# Side-chain replacements in an antibody Fv against UmuD

The target was the error-prone repair protein UmuD from Hydrogenophilus.

Target sequence: MYSTGFPSPAEHEWEKPLSLDRYLIAHPLATFFMRVGGDSLIAHGIHPGDILIVDRAVTPKVGDWVIAVEAGSFAVRCVERGQPLMVWGVVVGIARKLR

Starting heavy (HC) and light (LC) chains, each numbered sequentially: VH: QVQLQQPGAELVKPGASVKVSCKASGYSPPILAMYWVKQRPGQGLEWIGRIFIEFDKINYNQKFKGKATLTVDKSSSTAYMQLSSLTSEDSAVYYCAIFALDEDNEAYYWGQGTSVTVSS VL: DIVMTQSQKFMSTSVGDRVSVTCKASQNIDSKLAWYQQKPGQSPKALIYSATWRQSGVPDRFTGSGSGTDFTLTISNVQSEDLAEYFCQQNYSDPSTFGAGTKLELK

A model of the two together, with the target as the first chain:
């Protein structure tokens, strides 16, 4: 990330600090968090205990991961062409604690 | 905490209809669906149907098609179940329930139930 | 319709015991199973959803396990307030269906 410029060890120069909220959350009033409970999606990089960042203001597109509503429960699905889903919100990010 | 308010009792005549209300009040996490359950003594619990709040979709148990009609009034946060052509078989406690997202997970809350008595 | 079978209608226990209530689905329902507690004169209270997840506010002595067709609700360190009826429910396929219930009683 930072690789160039002239270091100044005696001074802190702050641009706005990186905030995960600001980075991951475009629509705060439409954004929700959901914990992954199972391991069926590990092959897709979604692990048990992950927090999914779900934005309900985003229009789903083919290739998006979404929270769908199926028979009275949530399901994590990938949007595929020609497959109708009842989409509740689009997964725009994942947070995972490693410790 | 969300609370689901139902009338405690409804006394009705055979052949009539009754409309049972279920009002969500208090702090409410996002509600995705409201559904209804019938309970008679010794008969267990029977799922009647579900309304997905933000979708134009209602699913009925086939057993209750023609008997129950589910609606929602979003402006008052109130769901309704109308039971038609009442018989003694319809005497039961009827619960409304919600499926919601509470913090980071699914949450299920139930009303206290409405006792419907169909008396001849 | 998917039949949910709770083979034990009654279970006897003592305060401090560990008990397990079982539920069997007539077909694979993945993990789309919930557990409810109902005391006399009260509405059902949700304990577990998605087979293993406790709803917020449910004591951690309640644990759910299983997937596919065989599911278990385990109550460790049974308290007197846990003496109630317990139901399973599948949310895999409409119509959603319930087990007939298991009453937990004191010895």

Every verdict on binding came from a computed assessment of a predicted structure, with nothing measured.

## Round 1

HC leucine 101 was changed to arginine and HC asparagine 105 to serine, both in CDR-H3. The leucine had rested against target Phe32, Met34, Phe74 and Trp88, while the asparagine grazed target Arg35.

Predicted binding was far weaker, and the antibody could not be placed reliably. Putting a charge into a hydrophobic cluster was a plausible cause, although the serine's effect was not separated.

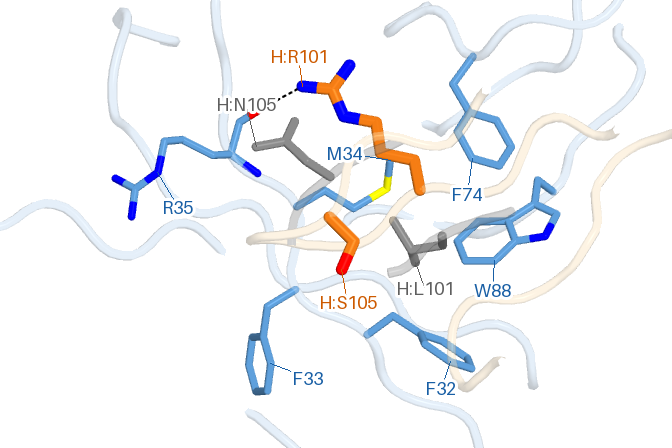
HC leucine 101 to arginine and asparagine 105 to serine, with old side chains gray, new ones orange, and target Phe32, Phe33, Met34, Arg35, Phe74 and Trp88 blue. Throughout, dashed lines are the polar contacts of just the one model drawn; the text goes by what most predictions agree on, which may be fewer bonds.

## Round 2

In CDR-L1, LC lysine 32 was changed to isoleucine. The lysine had hydrogen-bonded to target Ser73 and the backbone of target Phe74.

The variant came out far behind the parent sequence in the prediction. No trustworthy binding arrangement emerged, probably because isoleucine's hydrocarbon side chain could supply neither bond.

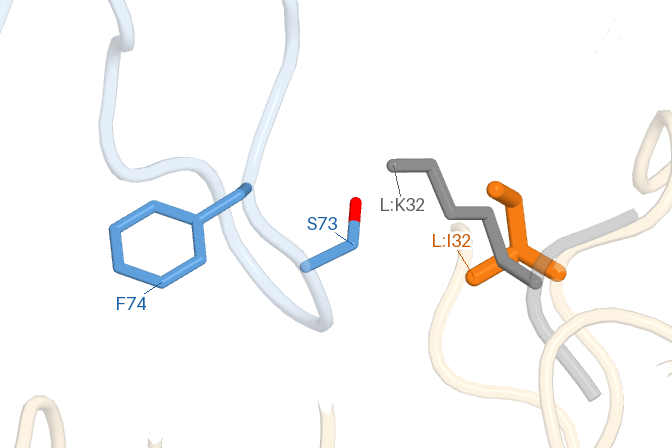
LC lysine 32 to isoleucine, beside target Ser73 and Phe74.

## Round 3

This round combined HC phenylalanine 55 to leucine in CDR-H2 with LC tyrosine 92 to threonine in CDR-L3. The phenylalanine had lain against target Met86 and Val87, and the tyrosine had just reached target Ala71.

The pair made predicted binding much weaker and left the complex uncertain. Both replacements removed aromatic rings. The more closely packed HC Phe55 may have been the greater loss, but neither was tested alone.

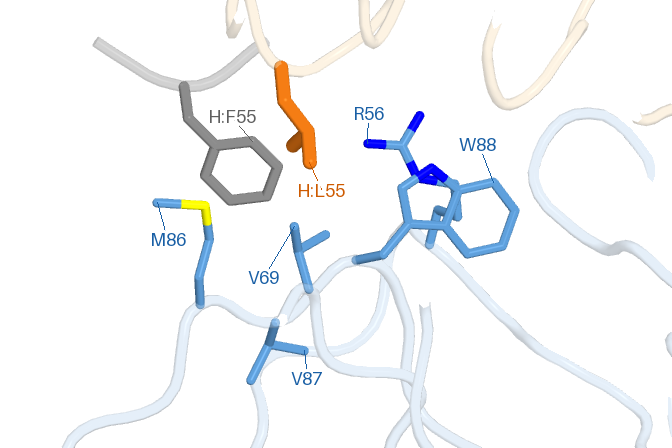
HC phenylalanine 55 to leucine, near target Val69, Met86, Val87 and Trp88.

## Round 4

HC phenylalanine 99 to methionine, in CDR-H3, accompanied LC lysine 32 to serine. The ring had covered target Gly72, Ser73 and Phe74, the stretch to which the lysine hydrogen-bonded.

Predicted binding was weaker than for the parent sequence. HC Met99 still met target Gly72 and Ser73 but not Phe74, and LC Ser32 made no lasting contact. Serine was probably too short to replace the lysine's bonds, though the methionine may also have contributed.

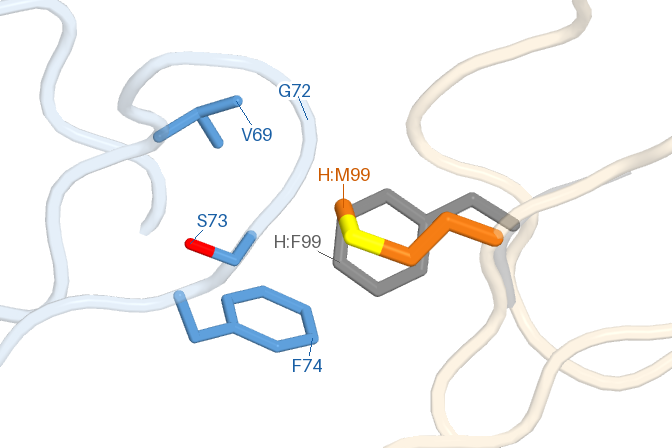
HC phenylalanine 99 to methionine, with target Val69, Gly72, Ser73 and Phe74.

## Round 5

CDR-H2 received two replacements, HC phenylalanine 52 to isoleucine and HC phenylalanine 55 to asparagine. The first ring had contacted target Val69 and Met86, the second Met86 and Val87.

In the prediction this design fell far behind, with no dependable placement on the target. Losing both rings probably left too little nonpolar surface to cover the patch around target Met86.

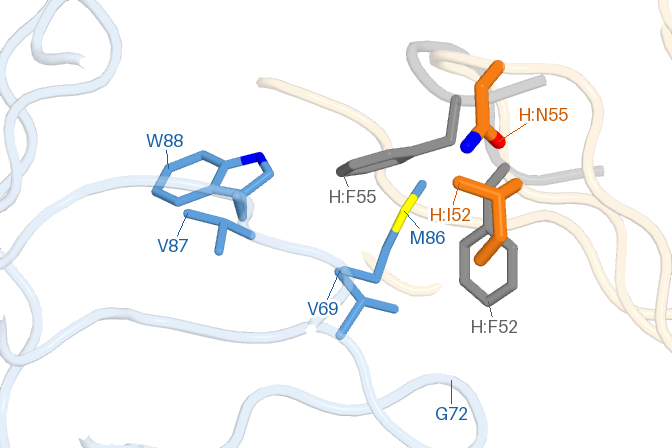
HC phenylalanine 52 to isoleucine and phenylalanine 55 to asparagine, near target Val69, Met86 and Val87.

## Round 6

HC tyrosine 108 to leucine, in CDR-H3, was paired with LC tryptophan 53 to serine, in CDR-L2. The tyrosine had brushed target Gly72, whereas the tryptophan lay against target Arg35 and Gly37.

Weaker predicted binding followed, and the model was too uncertain to show new contacts. Serine could hardly match the broad face that tryptophan offers an arginine and a glycine, which suggested one cause without excluding the leucine.

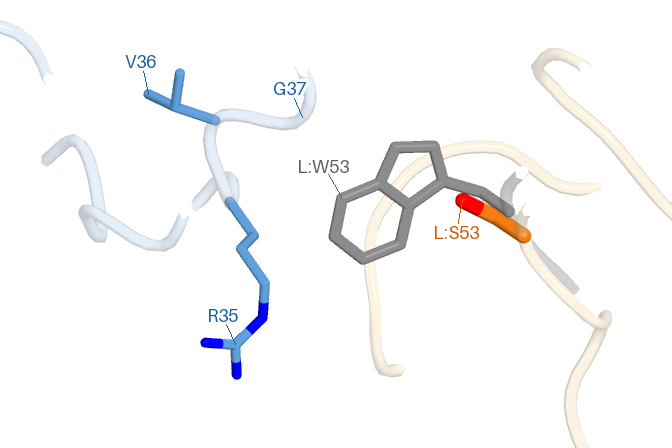
LC tryptophan 53 to serine, beside target Arg35, Val36 and Gly37.

## Round 7

LC threonine 52, a CDR-L2 residue with no consistent target contact, was changed to glutamine.

Predicted binding was about the same, and the parent sequence was retained. The glutamine hydrogen-bonded to the backbone of target Gly37, but HC Asp104 lost its salt bridge and backbone hydrogen bond with target Arg35. The gain and losses may have cancelled.

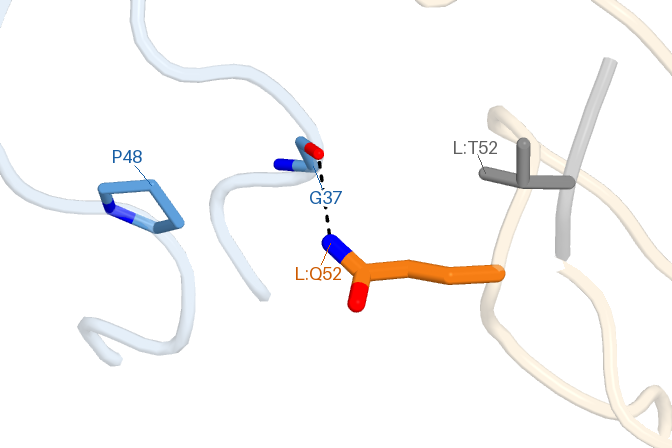
LC threonine 52 to glutamine, with target Gly37 and Pro48.

## Round 8

In CDR-L3, LC serine 93 was changed to alanine. The serine had only skimmed target Ala71.

The variant finished level with the parent sequence in the prediction and was not adopted. Alanine made the same faint contact, suggesting that the hydroxyl contributed little.

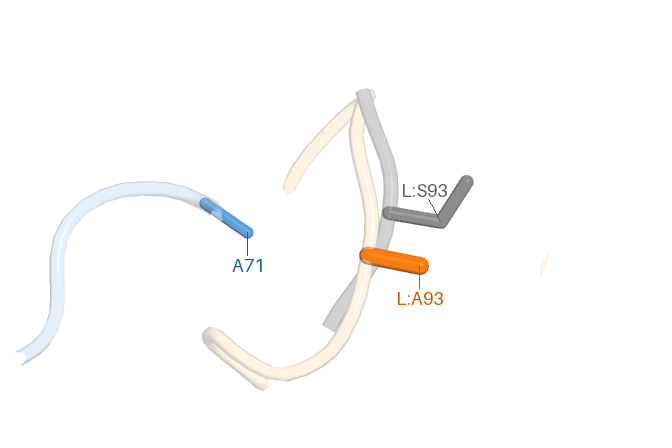
LC serine 93 to alanine, near target Ala71.

## Round 9

HC aspartate 104 to valine, in CDR-H3, was combined with LC serine 93 to alanine. The aspartate had touched target Phe33 and held target Arg35 through a salt bridge and a backbone-to-backbone hydrogen bond. The serine had grazed target Ala71.

Predicted binding was stronger, and both replacements entered the parent sequence. HC Val104 gave up the salt bridge but kept the backbone bond and nestled against target Phe33, Met34, Arg35 and Ile51. LC Ala93 remained peripheral and had been neutral alone, making valine the likely contributor. Its branched, nonpolar side chain favors an extended backbone and may have suited pairing with this target strand.

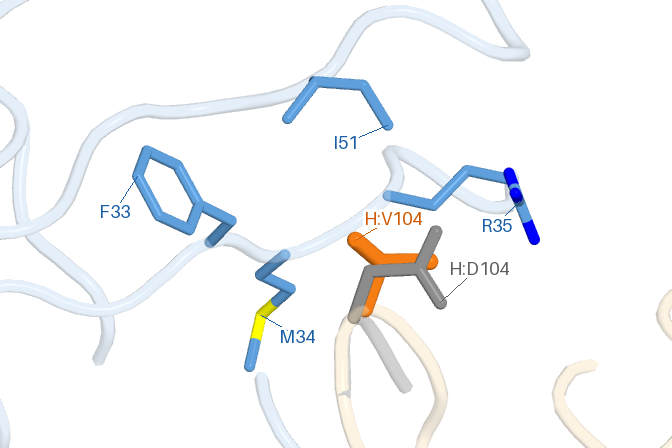
HC aspartate 104 to valine, with target Phe33, Met34, Arg35 and Ile51.

## Round 10

HC phenylalanine 99, which lay over target Gly72, Ser73 and Phe74, was changed to histidine.

The prediction hardly moved, so the parent sequence stood. Histidine had no persistent target contact, while LC Asp94 gained one with target Ala71. Either the phenylalanine's packing mattered little or the new contact compensated.

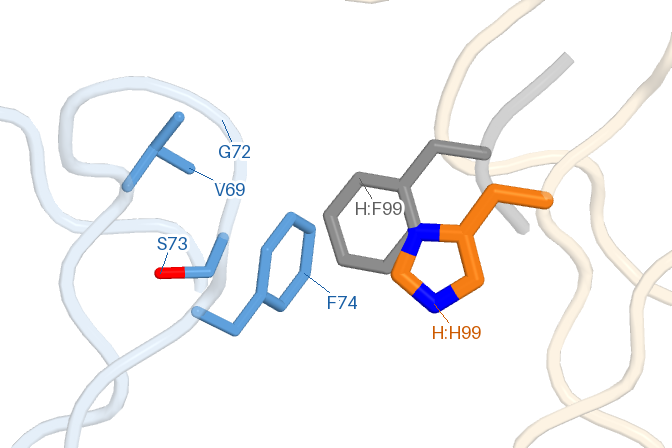
HC phenylalanine 99 to histidine, near target Val69, Gly72, Ser73 and Phe74.

## Round 11

LC lysine 32 was changed to valine, at the position that hydrogen-bonded to target Ser73 and the Phe74 backbone.

This design came out behind in the prediction. Valine made only glancing contact with target Ser73. Together with the isoleucine and serine variants, it suggested that this site needed both reach and a hydrogen-bond donor.

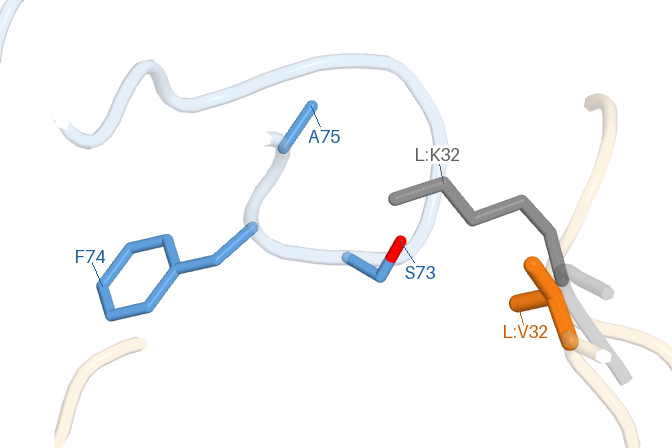
LC lysine 32 to valine, beside target Ser73, Phe74 and Ala75.

## Round 12

HC phenylalanine 99 was changed to tryptophan. The existing ring had rested on target Gly72, Ser73 and Phe74.

Predicted binding was essentially unchanged, and phenylalanine stayed. Tryptophan kept those contacts and added target Val69, while LC Asn91 reached target Gly72. However, LC Lys32 exchanged its hydrogen bond to target Ser73 for simple packing, possibly offsetting the gains.

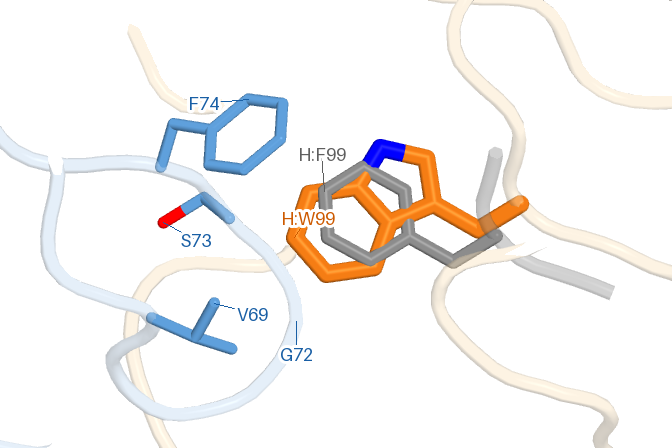
HC phenylalanine 99 to tryptophan, with target Val69, Gly72, Ser73 and Phe74.

## Round 13

HC phenylalanine 52 to tyrosine came with LC threonine 52 to glutamine. The phenylalanine had pressed against target Val69 and Met86, and in this parent sequence the threonine brushed target Gly37.

The pair came out ahead in the prediction and was carried forward. HC Tyr52 preserved the ring's contacts and added packing and a hydrogen bond to the backbone of target Gly72. LC Gln52 only skimmed target Gly37 and Pro48. Elsewhere, HC Arg50 gained contact with target Gly72, LC Trp53 with target Pro48, and LC Asn91 formed a backbone hydrogen bond with target Ser73.

Tyrosine's added hydroxyl offered the simplest explanation. The glutamine had been neutral alone, but in an earlier parent sequence, so it could have shared the credit.

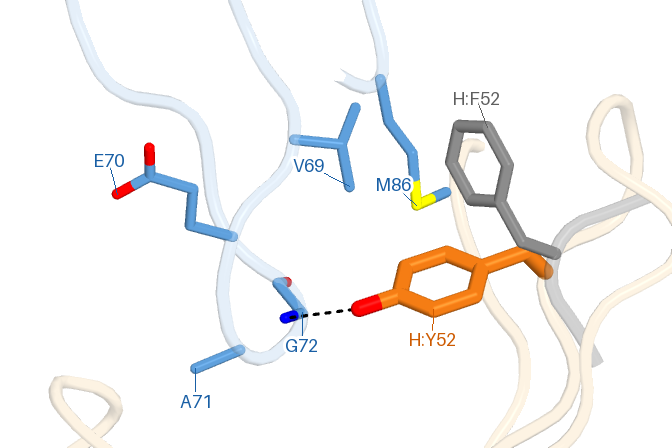
HC phenylalanine 52 to tyrosine, near target Val69, Gly72 and Met86.

## Round 14

HC phenylalanine 99, by now in contact with target Ser73 and Phe74, was changed to isoleucine.

With stronger predicted binding, this variant became the parent sequence. Isoleucine sat against target Gly72, HC Glu106 gained packing and a hydrogen bond with target Ser73, and HC Val104 regained contact with target Met34. The bond from LC Asn91 to target Ser73 disappeared.

Since histidine and tryptophan had changed little, an aromatic ring seemed dispensable. A compact, branched side chain may have let neighboring residues settle more favorably. Methionine gave no clean comparison, having been tested alongside the loss of LC Lys32.

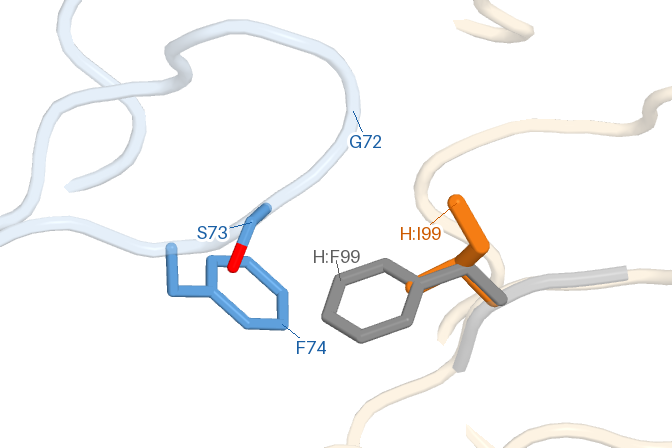
HC phenylalanine 99 to isoleucine, beside target Gly72, Ser73 and Phe74.

## Round 15

In CDR-H2, HC arginine 50 was changed to valine. The arginine had leaned on target Ala71 and Gly72.

Predicted binding weakened, and the replacement was dropped. Valine made no sustained contact, HC Phe55 lost its packing with target Trp88, and LC Lys32 lost its packing with target Ser73. HC Leu32 gained contact with target Ser73 and HC Tyr52 bonded to the target Ala71 backbone, apparently without compensating. Arginine's length was probably needed to reach this loop.

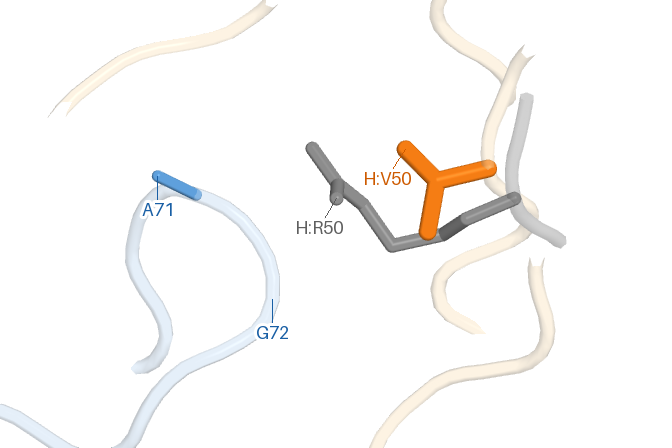
HC arginine 50 to valine, with target Ala71 and Gly72.

## The final design

The best design was that of round 14, far ahead of the start in the prediction and with a confidently modelled interface. It carried HC Tyr52, Ile99 and Val104, plus LC Gln52 and Ala93.

Final sequences: VH: QVQLQQPGAELVKPGASVKVSCKASGYSPPILAMYWVKQRPGQGLEWIGRIYIEFDKINYNQKFKGKATLTVDKSSSTAYMQLSSLTSEDSAVYYCAIIALDEVNEAYYWGQGTSVTVSS VL: DIVMTQSQKFMSTSVGDRVSVTCKASQNIDSKLAWYQQKPGQSPKALIYSAQWRQSGVPDRFTGSGSGTDFTLTISNVQSEDLAEYFCQQNYADPSTFGAGTKLELK

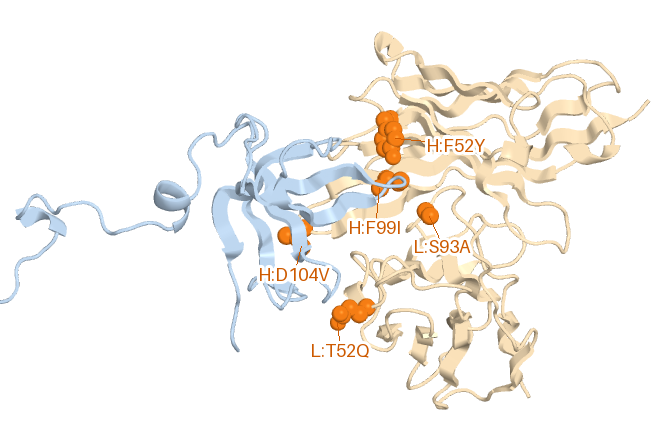
The whole final complex, with the target pale blue, the binder pale orange and side chains that differ from the start as orange spheres.

## What the predictions favored

The predictions favored nonpolar side chains against the target's strands: HC Leu101 on target Phe32, Met34, Phe74 and Trp88, and aromatic HC Tyr52 and Phe55 around target Val69 and Met86. At HC 104, valine with a backbone bond to target Arg35 appeared preferable to aspartate with its salt bridge. LC Trp53 supplied a broad ring over target Arg35 and Gly37.

Along target Ala71 to Phe74, they favored reach and well-placed hydrogen bonds. The long HC Arg50 met the loop, HC Tyr52 bonded to its backbone, and LC Lys32 and HC Glu106 bonded to target Ser73 and Phe74. Compact isoleucine suited HC 99, where extra bulk brought no benefit.

They argued against short or nonpolar residues at LC 32 and valine at HC 50. Less directly, because those replacements came in pairs, they also disfavored a positive charge at HC 101 and removal of the rings at HC 52, HC 55 and LC 53.